# Fitting a nanobody to an aspartate/glutamate/uridylate kinase domain

Greasy side chains gain from being buried, while charges and backbone groups need new partners when they give up water. This site mixes both demands, with a helix and strands bearing hydrophobic residues beside loops dotted with glycine, proline and charges. It belongs to an aspartate/glutamate/uridylate kinase domain-containing protein from Bacteroidota, and the binder is a nanobody. All structures and binding effects here are computed predictions, and none has been measured.

Target sequence: MPDSLRIVFRVEIATLLKEGQLDLSRMERVSMLCTNLMNCGHKVVLVSSGAIFLGSQRLGMDGIPITLTGKQAAAAVGQAELITQYQNCFDGFNQTVAQVLLTQDVLENRVWRLNAENTFRRLMDKGIIPIVNENDSVSTEDIELGDNYPLALKVARIVHAHLIILRHISEGTYLVYTYGGEVVQAGENEIFETAKRLKRETGFMQRPKQDFPAGVPQDYIY

Starting nanobody: QVQLVETGGGLVQAGGSLRLSCATSGFTIEFLDSGWYRQAPGKERELVASISFGGGTNYADSVKGRFTISRDNAKNTISLEMNSLKPDDTAVYYCNIRNPFFPEPQNWGQGTQVTVSS

Co-folded model of the target and the binder:
Amino acid sequence: MPDSLRIVFRVEIATLLKEGQLDLSRMERVSMLCTNLMNCGHKVVLVSSGAIFLGSQRLGMDGIPITLTGKQAAAAVGQAELITQYQNCFDGFNQTVAQVLLTQDVLENRVWRLNAENTFRRLMDKGIIPIVNENDSVSTEDIELGDNYPLALKVARIVHAHLIILRHISEGTYLVYTYGGEVVQAGENEIFETAKRLKRETGFMQRPKQDFPAGVPQDYIY
Amino acid sequence: QVQLVETGGGLVQAGGSLRLSCATSGFTIEFLDSGWYRQAPGKERELVASISFGGGTNYADSVKGRFTISRDNAKNTISLEMNSLKPDDTAVYYCNIRNPFFPEPQNWGQGTQVTVSS
């Protein structure tokens, strides 16, 4: 039975903005929470959006690009800024991070899925927080700004997460989803209390069996 | 203890209306995905309408414009308003609640029968 939880921390860019601009104090707060979870002995993956928003601003665009190619260019420029800002925040906590960019089809090919699983496992085993975003610079589909729920779900499946944490738009408020199906609205302190409780329950009970009815695909359509 | 109880089914003439209700307990439905499914005899259970925890709705093509899903977080209820009913809508209707990140095990009610006569 695991002594540590695997946790996906999901951040949408909207939760990091103050008056339409990136608020570095909010980004630093997320970085601190992720680091403190690591210091409790857990393994954390950070899923964050924001590349297109930051790239659009850096390129001096008149708002968010409408075209796919405009979004791809903004994403390429903004991803460099996004990861740099996270790196600066995590450096303040002596926490090593890595950039991981995924395509939407990572789960559709067993080789790609296995490679992603191995990459996350090796990074997390070394005490590194992977910072994940979509690889929007090469996306062939329309890109929805700020909505990284499908990516967070894919990452949770790849790392076999016990816990998903969403930053809520209200400062200092989070939603915590547990693999047992519970959802808790939590402040920062309650995040750690929830993780501590789930660790006790996981160590006491066998992991729930995940069976699908005959004839139902493992992949669900959302 | 969690429960899902569907009500509001019955016999109705084609062109008529019904409102299905799903009373839930033991859930914070505001933060979960909810849906109505139906199963006609000899067919697989199919999605009719869903409402995500973010409030986005999705409808099967066969019911778009006729059915409306809604969620009342204060009453812990999920509703399906069904208008312009057709005989092809005859089925057992099931309420479902799903954790968006950990969807198993699924939570189903016992179902309520809707029968649309021609």
């Amino acid at each position: 039975m695991p002594d540590s939880l695997r946790i996906v921390f999901r951040v949408e860019i909207a939760t990091l903005l103050k008056e339409g601009q990136l608020d570095l104090s909010r980004m630093e707060r997320v970085s601190m929470l992720c680091t403190n979870l690591m210091n409790c002995g857990h393994k954390v993956v950070l899923v964050s959006s924001g590349a297109i928003f930051l790239g659009s601003q850096r390129l001096g665009m008149d708002g968010i690009p409408i075209t796919l190619t405009g979004k791809q260019a903004a994403a390429a420029v903004g991803q460099a800024e996004l990861i740099t800002q996270y790196q600066n925040c995590f450096d303040g906590f002596n926490q090593t991070v890595a950039q991981v960019l995924l395509t939407q089809d990572v789960l559709e090919n067993r080789v790609w899925r296995l490679n992603a699983e191995n990459t996350f496992r090796r990074l997390m085993d070394k005490g590194i927080i992977p910072i994940v975003n979509e690889n929007d610079s090469v996306s062939t589909e329309d890109i929805e700004l700020g909505d990284n729920y499908p990516l967070a779900l894919k990452v949770a499946r790849i790392v076999h997460a016990h816990l998903i944490i969403l930053r809520h738009i209200s400062e200092g408020t989070y939603l915590v989803y547990t693999y047992g199906g519970e959802v808790v609205q939590a402040g920062e302190n309650e995040i750690f209390e929830t993780a501590k409780r789930l660790k006790r329950e996981t160590g006491f009970m066998q992991r729930p069996k995940q069976d699908f009815p005959a004839g139902v695909p493992q992949d669900y359509i959302y | 203890q969690v429960q899902l109880v569907e009500t509001g089914g019955g016999l109705v003439q084609a062109g008529g209306s019904l409102r299905l209700s799903c009373a839930t307990s033991g859930f914070t439905i505001e933060f979960l995905d909810s849906g109505w499914y139906r199963q006609a005899p000899g067919k697989e259970r199919e999605l009719v309408a869903s409402i995500s925890f973010g409030g986005g709705t999705n409808y099967a093509d066969s019911v778009k414009g006729r059915f409306t899903i809604s969620r009342d977080n204060a009453k812990n209820t999920i509703s399906l308003e069904m208008n312009s009913l057709k005989p092809d809508d005859t089925a057992v209707y099931y309420c479902n609640i799903r954790n968006p990140f950990f969807p198993e095990p699924q939570n189903w009610g016992q179902g309520t029968q809707v029968t649309v006569s021609s």

Numbering runs sequentially along each chain and follows no antibody scheme. Every mutation is in the nanobody, and each variant is built from and compared with the reference, the best design so far. The first reference is the starting nanobody, which the model cannot place reliably on the target.

## The nanobody's CDR loops

With P100V/F101M in CDR3, predicted affinity falls. The mutations remove a rigid proline and an aromatic ring, but neither design has a dependable pose, so contacts cannot explain the difference.

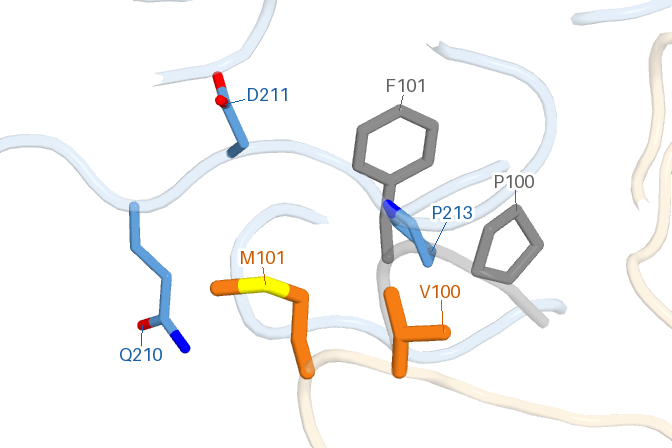
P100V/F101M near target Q210, D211 and P213, with the old binder laid onto the new pose, old side chains gray, new ones orange and target residues blue. Only one of the repeated predictions is pictured each time, with dashes for its possible hydrogen bonds; the discussion ignores those that don't recur across predictions.

D33N/S52Y, spanning CDR1 and CDR2, is a better predicted binder and becomes the reference. A defined pose appears, in which N33 hydrogen bonds to target Y149, while Y52 rests against target D219 and hydrogen bonds to it. Tyrosine offers both a broad surface and a donor for a carboxylate, and removing the charge at 33 may also help. The two effects cannot be separated here.

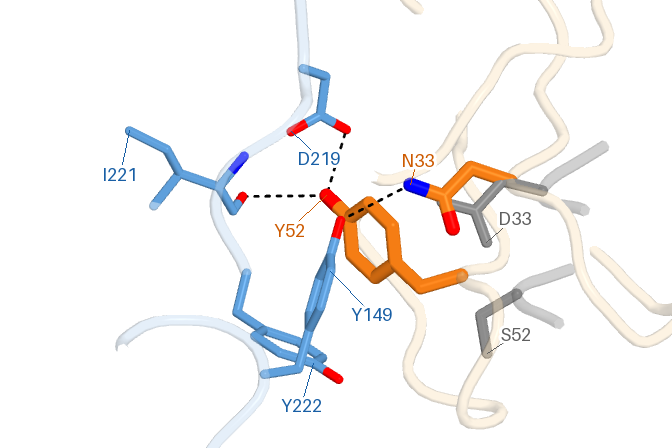
D33N/S52Y with target Y149, D219, I221 and Y222.

F31Y/F53A is far less likely to bind, by the model. In the reference, F31 lies against target L175 and V183, with its backbone hydrogen bonded to target Y177, and F53 covers target L166. The variant has no reliable pose, perhaps because both of these greasy contacts are altered at once.

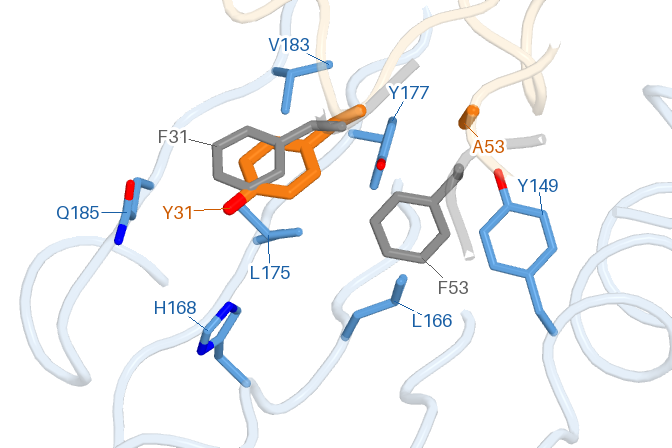
F31Y/F53A with target L166, L175, Y177 and V183.

Predicted affinity is lower for N33D/Y52A. D33 sits against target Y220 in place of the bond to target Y149, and A52 cannot keep the tyrosine's hold on target D219. As the pose shifts, binder N99 gains a hydrogen bond to the backbone of target G181, but binder P105 and W108 lose contact with target G181 and V216, respectively.

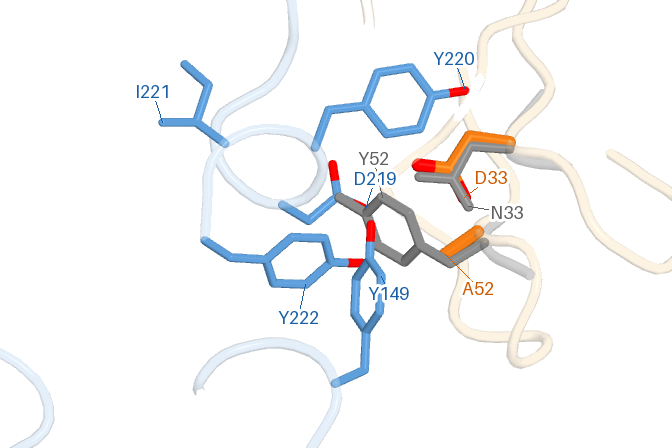
N33D/Y52A with target Y149, D219 and Y220.

E30Q/N33D/Y52S makes a poorer predicted binder. E30 has no lasting target contact to lose, while the other mutations restore the starting residues, and the pose is again uncertain. This supports keeping N33 and Y52 without showing which matters more.

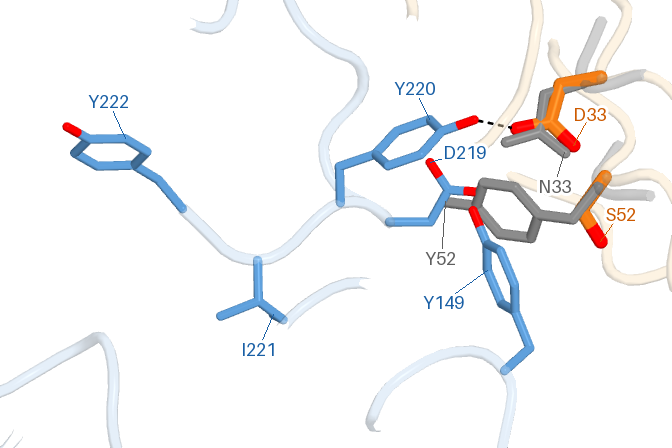
N33D and Y52S with target Y149, D219 and Y222.

## CDR2 and CDR3 against the target's strands and loops

Under F53Q/R98G, predicted affinity falls sharply. The reference has F53 on target L166 and R98 just grazing target D219, whereas the variant cannot be placed with confidence. Losing the ring may matter, and so may the flexibility that glycine adds to the base of CDR3.

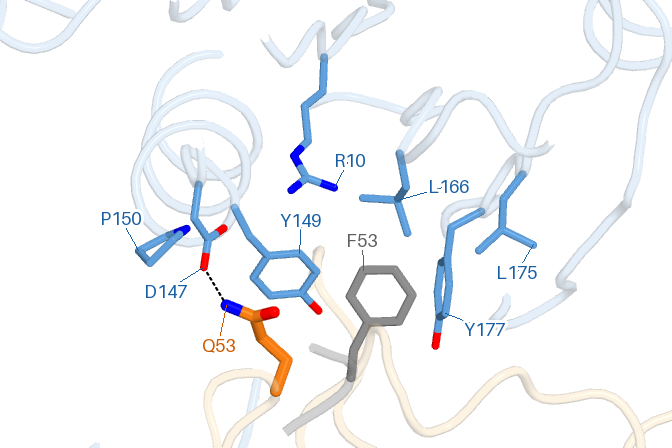
F53Q with target Y149, L166 and L175.

N99D/Q106Y is a much poorer predicted binder. N99 originally skims target Y177, T178, G181 and E182, and Q106 lies against target P213. No dependable pose remains. An aspartate near the target's glutamate could be repelled, though the bulkier residue at 106 could also be responsible.

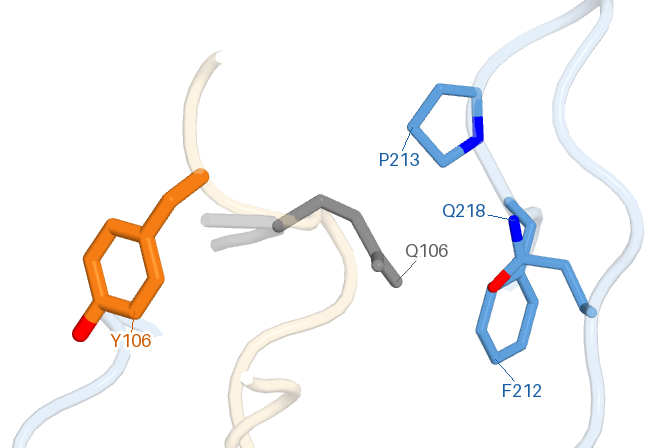
Q106Y, laid onto the reference pose, with target F212, P213 and Q218.

For N58R/N99S/F101E, predicted affinity is much lower. N58 and N99 make only glancing contacts, but F101 nestles among target Y149, L153, I164, L166 and Y177. The cost of burying a carboxylate in that hydrophobic pocket is a plausible reason why the model no longer settles on a pose.

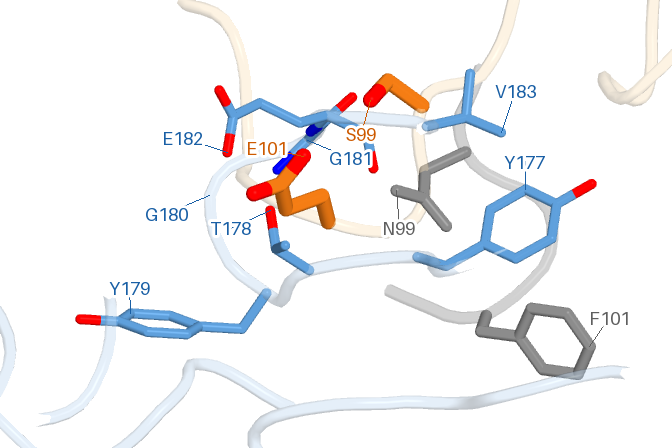
N99S and F101E, laid onto the reference pose, with target Y177, G181 and E182.

The model rates F53K/F101L far less likely to bind. Both rings touch target L166 in the reference, and without them the placement is uncertain. Leucine is greasy but may fill the pocket less well than phenylalanine, while lysine brings a charge to its edge.

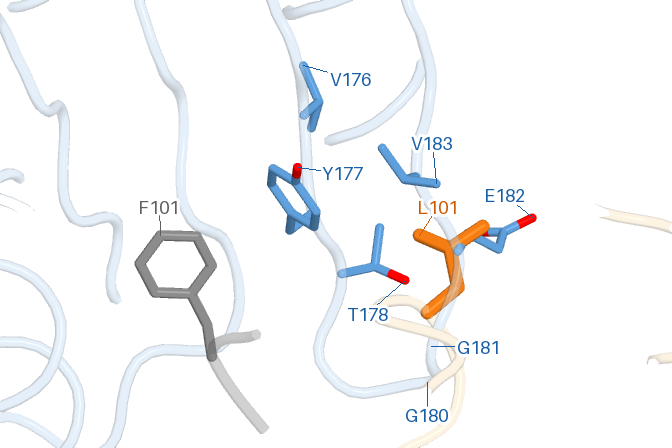
F101L, laid onto the reference pose, with target V176, Y177 and V183.

## Around the target's G180 and G181

With S50A/P105A, predicted affinity rises, and this variant takes over as the reference. Both positions actually touch the target less: A50 gives up a faint contact with target D219, and A105 only brushes target G181, where proline sat firmly.

The gains lie elsewhere. Binder R98 meets target Y220, binder N99 hydrogen bonds to the backbone of target G181, and binder E104 forms a salt bridge with target R157, although binder W108 leaves target V216. Removing the proline may let CDR3 settle differently, but S50A could contribute too.

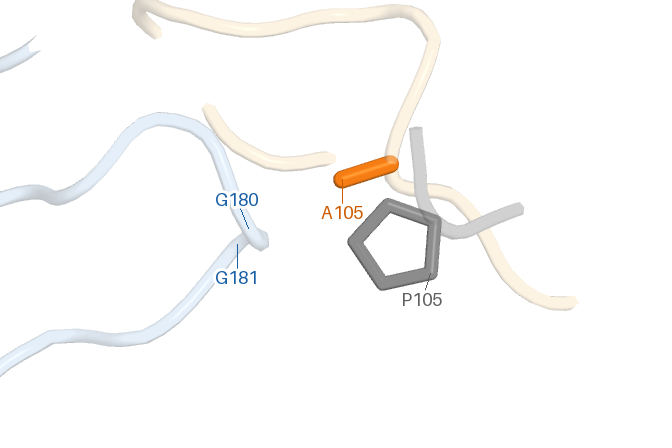
P105A with target G180 and G181.

E30Q/F53S/A105Y gives a higher predicted affinity and is carried forward as the reference. Y105 hydrogen bonds to the backbone of target Y179 and spreads across target G180, G181, R207 and P208. Glycines leave backbone exposed, which suits a flat ring with a polar tip. S53 replaces phenylalanine's contacts with target Y149 and L166 by a hydrogen bond to Y149, so a ring at 53 is not essential in this setting. Position 30 still has no steady partner.

The pose also moves, bringing binder framework residues Y37 and E44 against target V216 and A214, respectively. Binder E104 trades its salt bridge to target R157 for contact with target R207, and binder N33 and P100 lose their hydrogen bonds to target Y149. No single mutation can take the credit.

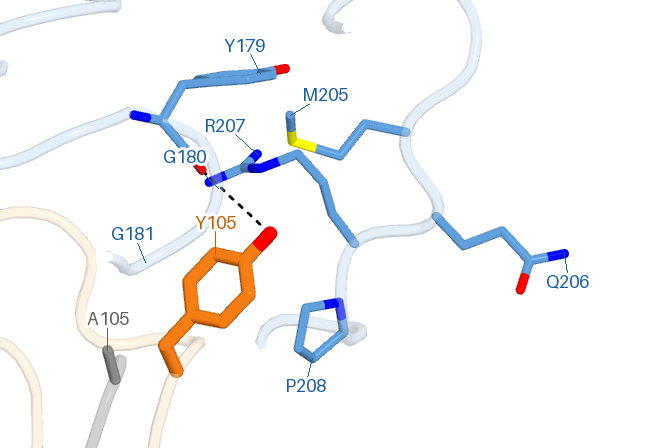
A105Y with target Y179, G180, G181, R207 and P208.

## CDR3 and its flanking contacts

Predicted affinity falls with F31Y/P103S. Y31 keeps the contacts with target L175, V183 and Y177, and it hydrogen bonds to target Q185, which phenylalanine simply touched. S103 still meets target F212, and binder Q106 gains a bond to the backbone of target D211. These contacts do not explain the decline, though losing proline's rigidity might.

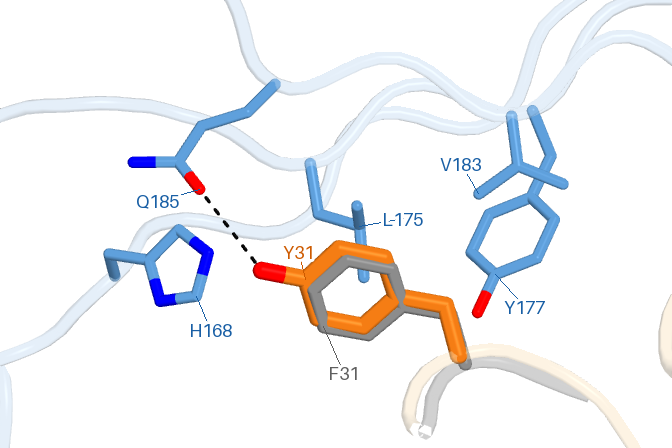
F31Y with target L175, Y177, V183 and Q185.

R98F/F101W is a far poorer predicted binder. R98 lies against target F212 and hydrogen bonds to the backbone of target P217, whereas F98 can donate no side-chain hydrogen bond and only grazes target V216. W101 stays in the pocket, reaching target R10 and A152 but leaving A156. Binder F31 and N99 pick up contacts, while binder F31, E44 and Y52 lose target Q185, A214 and Y222, respectively. The missing arginine, an oversized ring at 101, or both may be to blame.

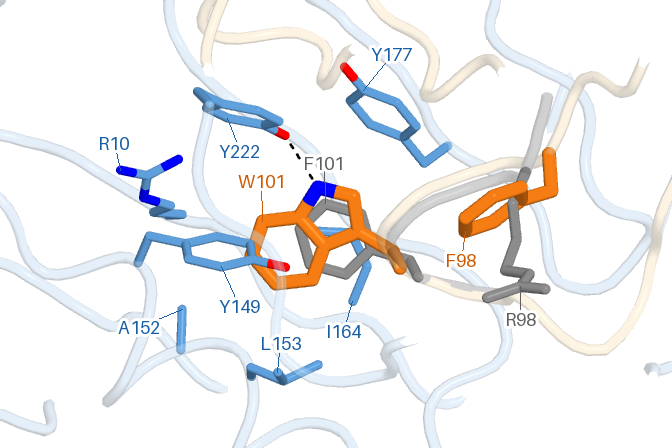
R98F/F101W with target R10, Y149, A152, L153 and Y177.

For Y52S/P100W, predicted affinity drops steeply. In the reference, Y52 now rests on target I221 and Y222, and P100 fits against target Y149 and Y177. The variant has no trustworthy pose, plausibly because serine leaves the first surface uncovered and tryptophan crowds the second.

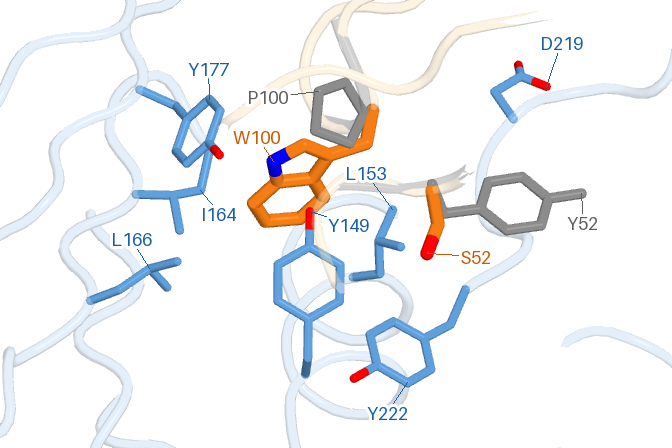
Y52S/P100W, laid onto the reference pose, with target Y149, Y177, D219 and Y222.

F31Y/P103F leaves predicted affinity much lower. Y31 again hydrogen bonds to target Q185, but F103 gives up proline's contact with target F212 and only skims target Q210, D211 and Y220. Binder Y105 gains packing against target Y179 and loses target R207. Since F31Y/P103S differs only at 103, phenylalanine fares worse there than serine, probably because it is too bulky for the spot.

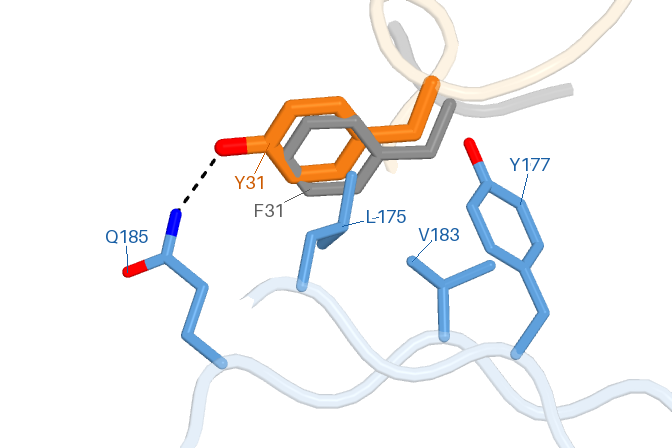
F31Y with target L175, Y177, V183 and Q185.

By the model, N33R/P100A/Y105T is much less likely to bind. N33 has no steady contact in the reference, but P100 sits against target Y149 and Y177, and Y105 covers the target's glycine loop. Shrinking both while adding a charge at 33 leaves no reliable pose, and the individual costs are unknown.

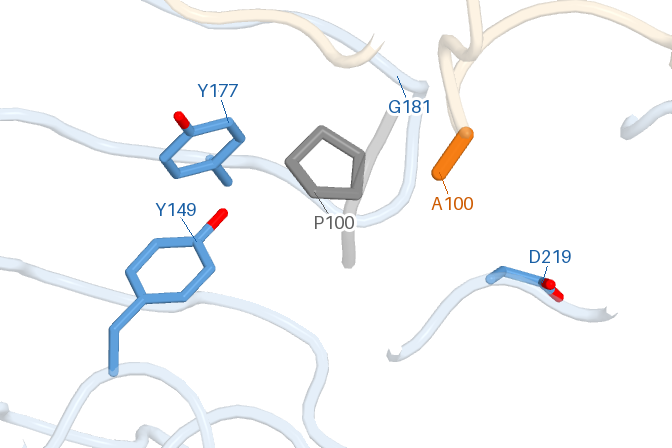
P100A, laid onto the reference pose, with target Y149, Y177 and G181.

## What this target wants

The best design is the reference made by E30Q/F53S/A105Y, which differs from the start by E30Q/D33N/S50A/S52Y/F53S/P105Y. Its predicted affinity is far higher than the starting nanobody's, and its interface is modelled with confidence.

Final nanobody: QVQLVETGGGLVQAGGSLRLSCATSGFTIQFLNSGWYRQAPGKERELVAAIYSGGGTNYADSVKGRFTISRDNAKNTISLEMNSLKPDDTAVYYCNIRNPFFPEYQNWGQGTQVTVSS

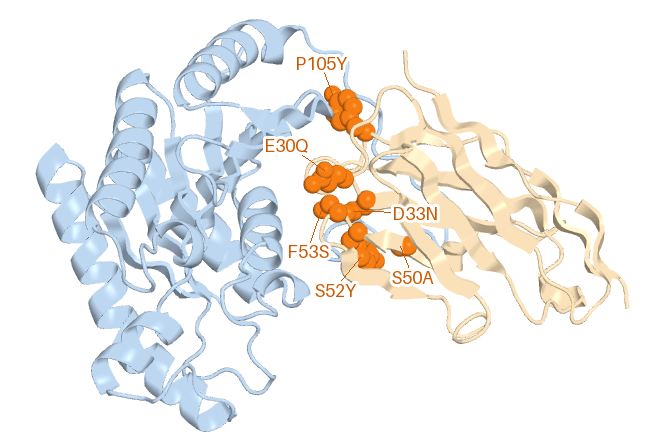
The final complex, with the target pale blue, the binder pale orange and side chains that differ from the start as orange spheres.

The predictions favor an aromatic CDR3 lying along the target's strands. Binder F101 fills the pocket lined by target Y149, L153, A156, I164, L166 and Y177. Binder F102, never mutated, covers the neighboring surface around target H162, I164 and Y179, and binder Y105 pairs a flat ring with a hydrogen bond at the glycine loop. The compact prolines at binder positions 100 and 103 sit against target aromatic rings.

Polar groups are favored where they have partners: binder R98 and N99 bond to the backbone of target P217 and G181, binder S53 bonds to target Y149, and binder E104 forms a salt bridge with target R207. On the flanks, binder F31 covers target L175 and V183, and binder Y52 covers target I221 and Y222. The nanobody's framework residues Y37, E44, R45, L47 and W108 meet the target loop from P213 to P217.

The predictions argue against bulk at binder position 103. More tentatively, since the mutations come in combinations, they also disfavor replacing F31, R98, N99, P100 or F101, shrinking Y52 or Y105, and putting a charge at 33.